Side-chain changes in a minibinder for a TetR family transcriptional regulator

Our target was a TetR family transcriptional regulator, with this sequence: MARTKEFNEDQALDKAIEIFWHKGYNGTSAQDLVTHLGLSRSSLYDTFGDKQKLFAQSLQRYQKNAQNQIIDLLEQSDNIKETLKEIFKQAVIESLEDRITKGCFMVNSSVELAMHDEEIAKIVKNNSQIMEDVFTKAVQKGQDAGHISKVNSATVLARFIFNTYSGIRVLARTGEKDKQVYDDIIKAMFSIL

Our starting binder was 63 residues long: SMSLKGLLVKIKIILIFAQRRLDAYLPSRDPSEGDEDVERFIEELIAETIRLIQEVIDEYENQ

Here is the predicted structure of the unmutated complex.
């Protein structure tokens, strides 16, 4: 006889992503998790283990969801360069909107935890490799279509695009509010694409 | 000029980022300052619209 769960684990992980992204690992208390996830302390720990395991599962879920979203967008695109322009435009708008500037969950987690937690370091490294491969395929598609310059290899451009996106998210977390700063960076990046 | 599929992908990107902004806003706000029913409605509307756009994109790709 199977018992019905009191909550949806995926929904709990999505809420954990929200609060961990907002406050970071060390900044999120057990009470924050209880309150935001709407779970008893016992349910939270029985389901996920401890705070570190909840964070790792949250980060992995975020990674998979974000990778699937970007893969779908790039595969559905008929002009990779225009799709990248829209992604970066929206990232700038997000970076300038300012009740809380969250940055990138993967980059934030890398900076906070990767030097101190081998499991988190592995997750971050795996994400970086997957994202480089995803952007390499997309850039190659754009080069083949004549939309992206072939002066640099698809791999080189993919690394530059990913690094630039990550850098913009770090800059946003430092509180940079001058849109011109972001526009200058993005313009420079697209000048070589 | 942008194709219909290209336009749908662009709209999808805009909606994904709107969803991200709402997700960032809700946990950071003072709960007493918001209207939870309105906020839930907007959150659900964005999610449903993304789903419908994807259905149209999927249908287009199967032609």
């Amino acid at each position: 006889m199977a018992r019905t769960k009191e909550f949806n684990e995926d929904q709990a992980l999505d809420k954990a992503i929200e609060i961990f992204w907002h406050k970071g690992y060390n900044g999120t208390s057990a009470q924050d998790l209880v309150t935001h996830l709407g779970l008893s302390r016992s349910s939270l720990y029985d389901t996920f283990g401890d705070k570190q395991k909840l964070f790792a599962q949250s980060l992995q879920r975020y990674q998979k969801n974000a990778q699937n979203q970007i893969i779908d967008l790039l595969e559905q695109s008929d002009n990779i360069k225009e799709t990248l322009k829209e992604i970066f435009k929206q990232a700038v708008i997000e970076s300038l909107e300012d009740r809380i500037t969250k940055g990138c969950f993967m980059v934030n987690s890398s900076v906070e935890l990767a030097m101190h937690d081998e499991e988190i370091a592995k997750i971050v490294k795996n994400n970086s490799q997957i994202m480089e491969d995803v952007f390499t395929k997309a850039v190659q598609k754009g080069q083949d279509a004549g939309h992206i310059s072939k002066v640099n290899s698809a791999t080189v451009l993919a690394r530059f695009i990913f690094n630039t996106y990550s850098g913009i998210r770090v800059l946003a977390r430092t509180g940079e509010k001058d849109k011109q700063v972001y526009d200058d960076i993005i313009k420079a990046m697209f000048s070589i694409l | 000029s942008m194709s219909l599929k290209g336009l749908l992908v662009k709209i999808k990107i805009i909606l994904i980022f709107a969803q991200r902004r709402l997700d960032a806003y809700l946990p950071s706000r003072d709960p007493s300052e918001g209207d939870e029913d309105v906020e839930r409605f907007i959150e659900e509307l964005i999610a449903e619209t993304i789903r419908l756009i994807q259905e149209v994109i999927d249908e287009y790709e199967n032609q």

The site we followed was mostly helical. Along it, the target offered hydrophobic Leu73, Ile87, Ala91 and Ile93, polar Gln69, Gln76 and Gln90, and acidic Glu82, Glu86, Glu94 and Glu97, while its loops contributed Asp78, Arg99, Ile100 and Lys102. All the structures and binding outcomes here were computational predictions, and none was measured. Each trial was made from, and compared with, the best design so far, which we called the parent sequence. The starting binder could not be placed reliably on the target.

1. We began with p.Ile13Ala and p.Ile16Tyr, and the modelled interface deteriorated. Both changes lay in the binder's first helix, one shrinking a hydrophobic side chain and the other introducing a bulky aromatic ring. Neither design had a dependable position on the target, so contacts could not explain the result or separate the changes. The parent sequence stayed as it was.

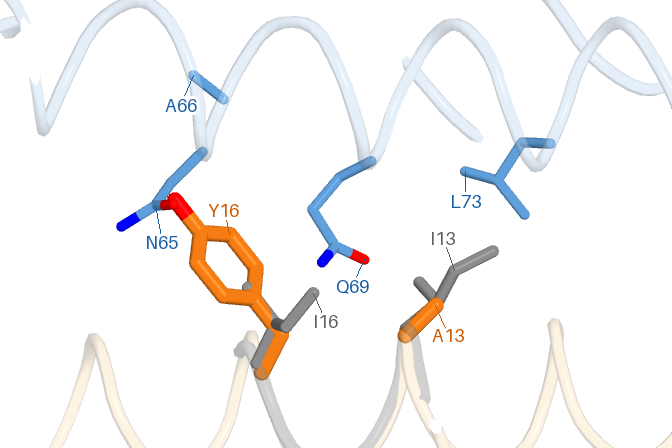
The changes p.Ile13Ala and p.Ile16Tyr near target Asn65, Ala66, Gln69 and Leu73, with the old binder laid onto the new pose, old side chains in gray, new ones in orange and target residues in blue. These views use one predicted model apiece and draw its polar contacts as dashes; the discussion ignores those that don't recur across predictions.

2. With p.Pro27Ala, the modelled interface improved. The binder now took up a defined position, with Ala27, in its first helix, resting against target Glu18. Proline lacks the backbone amide hydrogen that helical hydrogen bonds need, whereas alanine readily forms helices, so a more regular helix may have mattered as much as the new contact. This variant became the parent sequence.

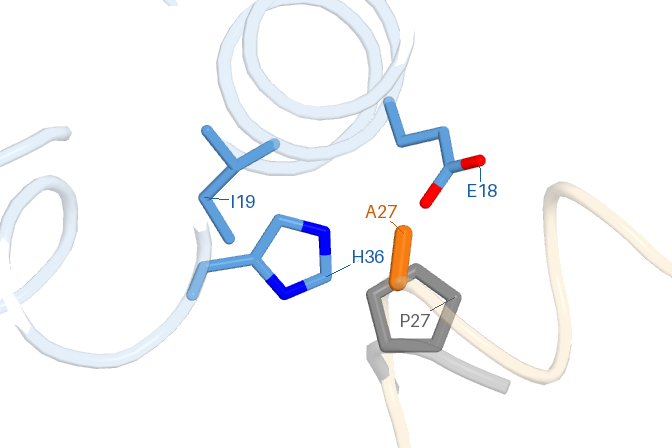
The change p.Pro27Ala, shown with target Glu18, Ile19 and His36.

3. The pair p.Arg21Glu and p.Ile57Asn made the modelled interface deteriorate sharply. Binder Arg21, in the first helix, had grazed target Ile93, Glu94 and Glu97, while binder Ile57, in the second, had leaned on target Gln76. The variant could no longer be placed with confidence. A carboxylate beside the target's glutamates may have been repelled, and asparagine offered less hydrophobic surface, but neither change was tested alone. Both were dropped.

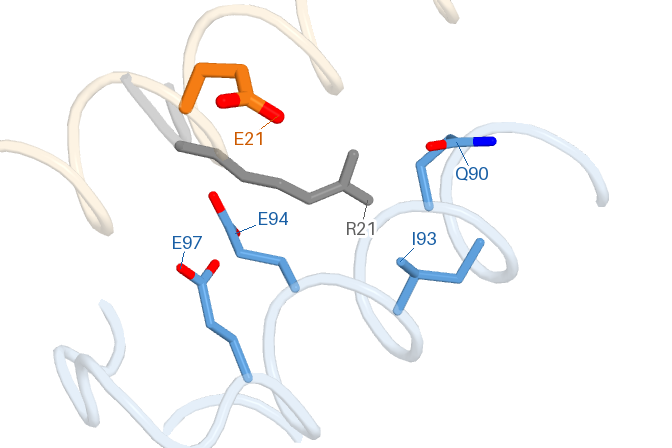
The change p.Arg21Glu, laid onto the parent's pose beside target Gln90, Ile93, Glu94 and Glu97.

4. Next came p.Lys10His, and the modelled interface deteriorated severely. In the binder's first helix, Lys10 had lain against target Glu86 and formed a salt bridge with it. With histidine there, no reliable binding arrangement emerged. Being shorter and mostly uncharged at neutral pH, histidine was probably a poor partner for this acidic patch. Lysine stayed.

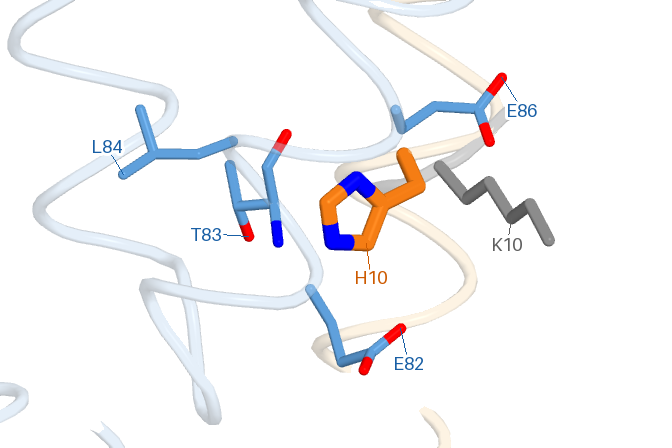
The change p.Lys10His, laid onto the parent's pose near target Glu82, Thr83, Leu84 and Glu86.

5. The change p.Val9Ile left the modelled interface essentially unchanged. At this first-helix position, valine and isoleucine both rested on target Gln76, so the extra methylene apparently added little. Elsewhere, binder Ser3 lost its hydrogen bond to target Asp78, without an evident net cost. The parent sequence kept valine.

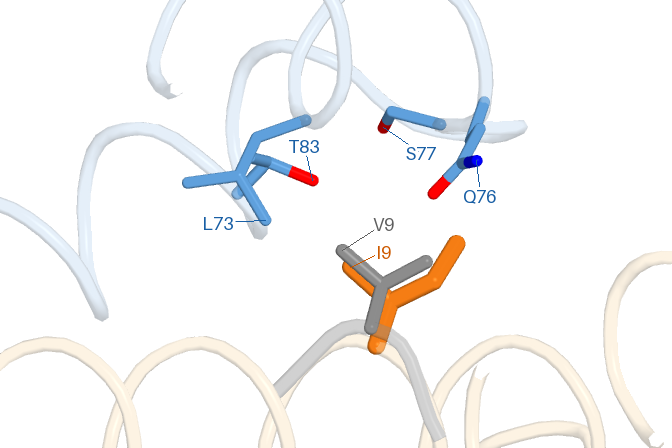
The change p.Val9Ile among target Leu73, Gln76, Ser77 and Thr83.

6. When p.Val9Ile was combined with p.Arg40Glu, the modelled interface held about level. Binder Ile9 again met target Gln76, and the bond from binder Ser3 to target Asp78 again disappeared. Position 40, in the binder's second helix, made no lasting target contact with either side chain, which plausibly explained why reversing its charge mattered so little. Neither change was carried forward.

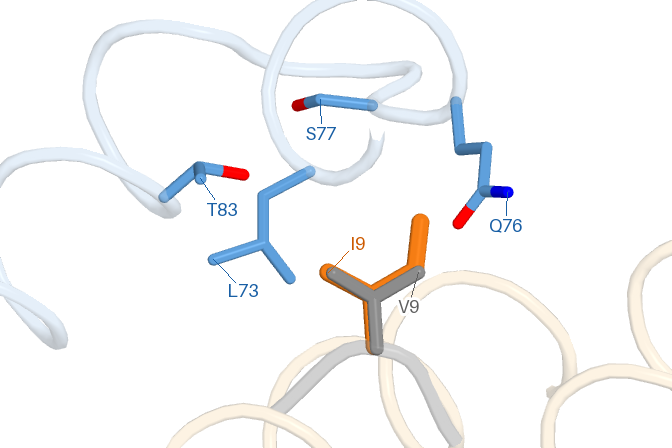
The p.Val9Ile change from this pair, with target Leu73, Gln76, Ser77 and Thr83.

7. Pairing p.Ala24Gly with p.Arg40Glu made no appreciable difference to the modelled interface. Binder Ala24, in the first helix, had packed against target Ile100 and Lys102, whereas glycine only brushed target Glu18 and Lys102. Binder Ile14 also lost its packing on target Gln90, and binder position 40 remained out of steady contact. Those losses seemed tolerable in this background, and the parent sequence was retained.

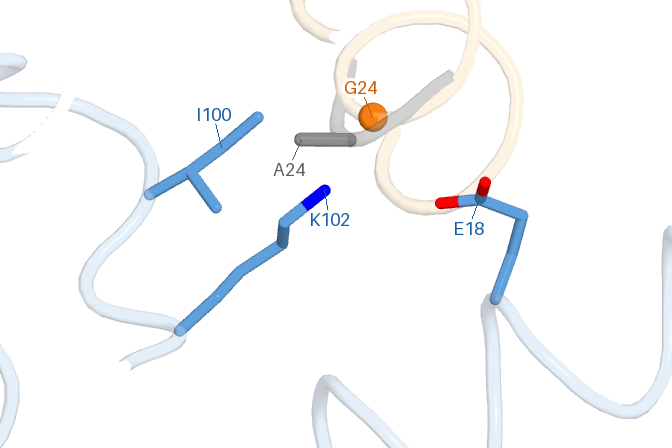
The change p.Ala24Gly beside target Glu18, Ile100 and Lys102.

8. After p.Lys12Arg, the modelled interface deteriorated. Lys12, in the binder's first helix, had both packed against target Leu73 and donated a hydrogen bond to target Gln76. Arginine preserved the charge and the packing but lost that bond, perhaps because its broad, flat guanidinium group could not adopt the geometry of lysine's compact amine. The change was discarded.

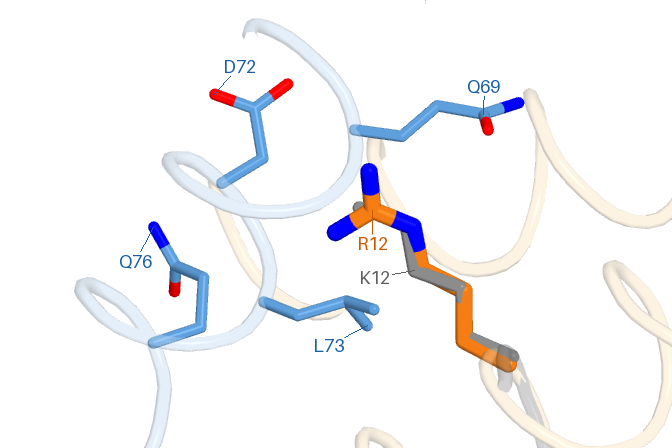
The change p.Lys12Arg with target Gln69, Asp72, Leu73 and Gln76.

9. With p.Ser3Thr and p.Asp30Lys, both in binder loops, the modelled interface improved greatly. Threonine kept serine's hydrogen bond to target Asp78 and, with its extra methyl group, also packed against that residue. Binder position 30 had no steady target contact before or after, although a more positive binder may have suited this acidic site.

The contacts also shifted further away. Binder Lys10 moved its salt bridge from target Glu86 to Glu82, against which it now packed, and binder Ile14 reached target Glu86. Binder Lys5 lost its hydrogen bond to the backbone of target Gln76, and binder Gln54 lost its bond to the same residue. We could not credit either change alone, and both entered the parent sequence.

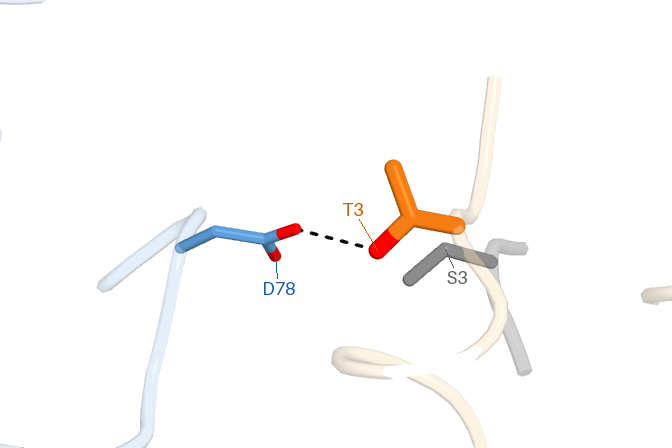
The change p.Ser3Thr next to target Asp78.

10. Introducing p.Val56Tyr caused a large deterioration in the modelled interface. Val56, in the binder's second helix, had only skimmed target Glu86, and tyrosine found no stable target contact. Binder Lys5, Gln54 and Ile57 gained contacts with target Gln76, but binder Lys10, Ile13 and Ile16 lost their packing on target Glu82, Gln90 and Gln69, respectively. The bulky ring may have altered how the helices sat on the site. Valine was retained.

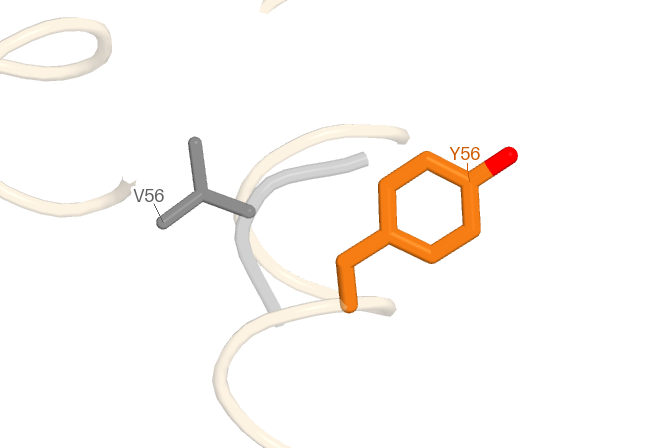
The change p.Val56Tyr, with the old binder laid onto the new pose and no target residue near enough to draw.

11. The changes p.Lys5Arg and p.Ser28Thr came together, and the modelled interface deteriorated markedly. At one end of the binder's first helix, Arg5 kept lysine's packing on target Gln76 and Asp78 and added a hydrogen bond to the Gln76 backbone. At the other, binder Thr28 still touched target Ile100 and reached His22, but lacked serine's hydrogen bond to target Arg99. Binder Lys10 also lost its packing and salt bridge with target Glu82, and binder Ile14 came away from target Glu86. The losses apparently outweighed the gains, though neither change was isolated. Both were set aside.

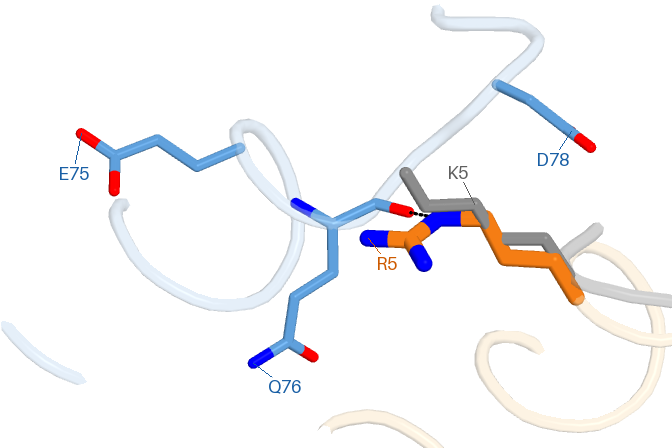
The change p.Lys5Arg near target Glu75, Gln76 and Asp78.

12. Under p.Val9Ile and p.Lys30Asp, the modelled interface deteriorated steeply. Binder position 9 still rested on target Gln76, and binder position 30 still lacked a steady partner. Yet binder Thr3 lost its hydrogen bond to target Asp78, and binder Lys10 its packing on target Glu82. Binder Lys5 exchanged packing on target Gln76 for a backbone hydrogen bond there and a salt bridge with target Asp78. Since p.Val9Ile had been neutral earlier, the result hinted that Lys30 helped indirectly, perhaps through charge, although isoleucine might have behaved differently in this background. The parent sequence stood.

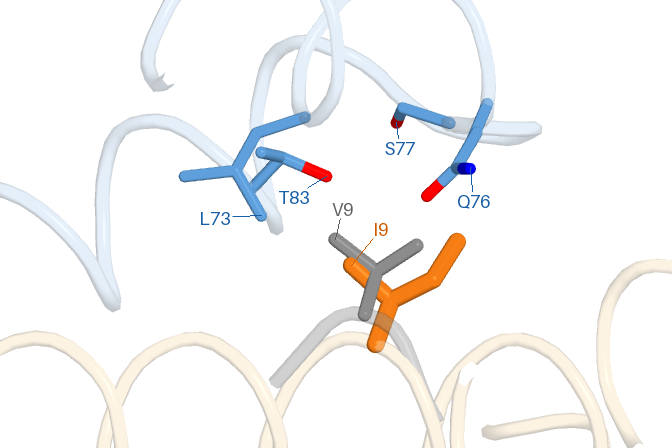
The change p.Val9Ile in this variant, alongside target Leu73, Gln76, Ser77 and Thr83.

13. With p.Phe41Tyr, the modelled interface deteriorated substantially. Phe41, in the binder's second helix, had lightly touched target Glu97, while tyrosine made no persistent target contact. Binder Gln54 and Ile57 gained contacts with target Gln76, but binder Lys10, Ile14 and Arg21 stopped packing on target Glu82, Glu86 and Glu94, respectively. The local contact hardly explained so large an effect; possibly the added hydroxyl disturbed packing between the binder's helices. Phenylalanine remained.

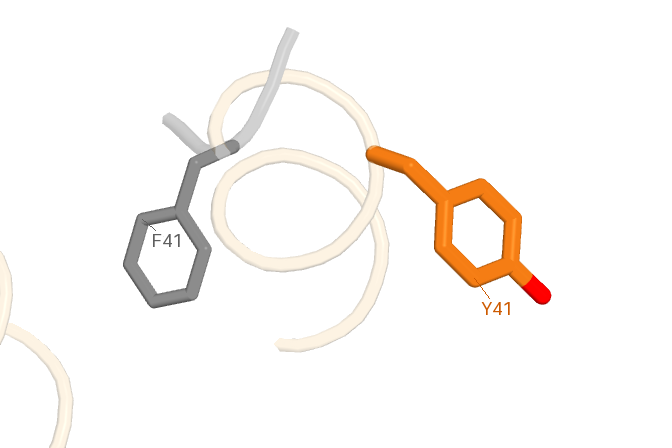
The change p.Phe41Tyr, with the old binder laid onto the new pose and no target residue within drawing distance.

14. We then saw p.Phe17Asp, with which the modelled interface deteriorated drastically. From the binder's first helix, Phe17 had lain across target Gln90, Ala91 and Glu94, whereas the variant had no trustworthy placement. Aspartate removed a broad hydrophobic surface and would have brought a negative charge near target Glu94, and both effects probably hurt. The change was not kept.

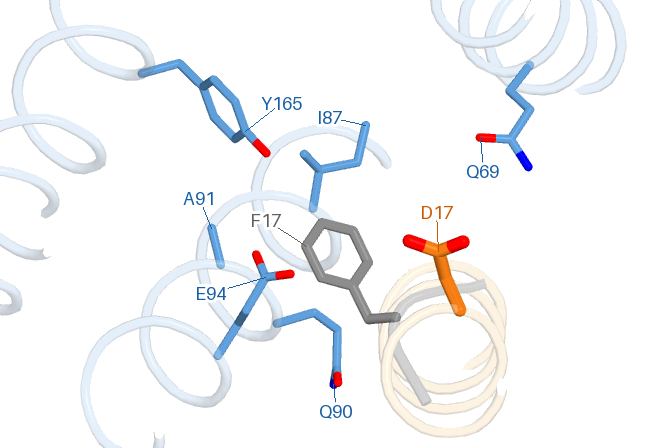
The change p.Phe17Asp, laid onto the parent's pose among target Gln69, Ile87, Gln90, Ala91, Glu94 and Tyr165.

15. Combining p.Ala24Gly with p.Glu39Arg made the modelled interface deteriorate heavily. Binder Ala24 had only just reached target Lys102, and Glu39, in the binder's second helix, had no consistent target contact, yet the variant could not be positioned reliably. The contacts did not explain this. Glycine may have loosened the first helix, but it had been tolerated in trial 7, so the charge reversal, the newer background or the combination could have been responsible. Neither change was adopted.

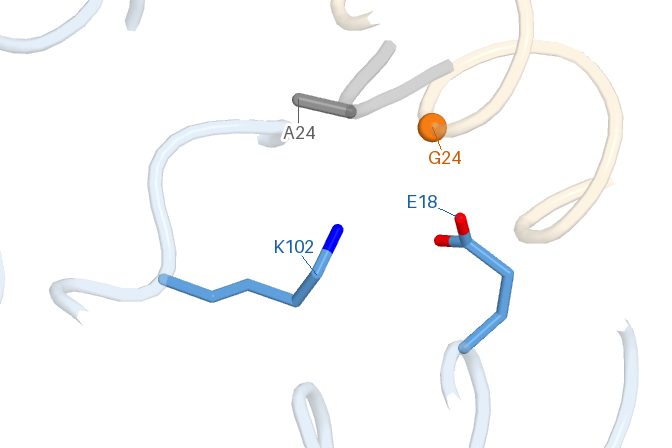
The change p.Ala24Gly, shown with target Glu18 and Lys102.

The best design overall came from trial 9 and carried p.Ser3Thr, p.Pro27Ala and p.Asp30Lys. Its modelled interface was confidently predicted and had improved greatly over the start. Its sequence was: SMTLKGLLVKIKIILIFAQRRLDAYLASRKPSEGDEDVERFIEELIAETIRLIQEVIDEYENQ

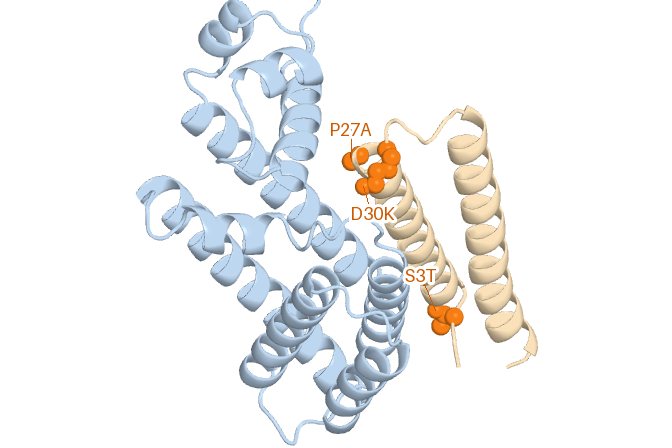
The whole final complex, with the target in pale blue, the binder in pale orange and the side chains from p.Ser3Thr, p.Pro27Ala and p.Asp30Lys as orange spheres.

So what did this target want? The predictions favored a first helix with alanine rather than proline at position 27 and a hydrophobic face. Binder Ile13, Ile14, Ile16 and Phe17 covered the target surface around Leu73, Glu86, Ile87, Gln90 and Ala91, while binder Val9 met target Gln76.

Around that face, they favored long, positive side chains, with binder Lys10, Arg20 and Arg21 pairing with target Glu82, Glu94 and Glu97, respectively. Binder Thr3, Lys12 and Ser28 supplied hydrogen bonds to target Asp78, Gln76 and Arg99, in that order. Binder Glu33 and Glu55 formed salt bridges with target Arg99 and Lys89, although they, like binder Arg20, were never varied.

The predictions disfavored histidine at binder position 10, arginine at 12, aspartate at 17 and tyrosine at 41 or 56. Less certainly, since the evidence came from paired changes, they also argued against acidic side chains at binder positions 21 and 30.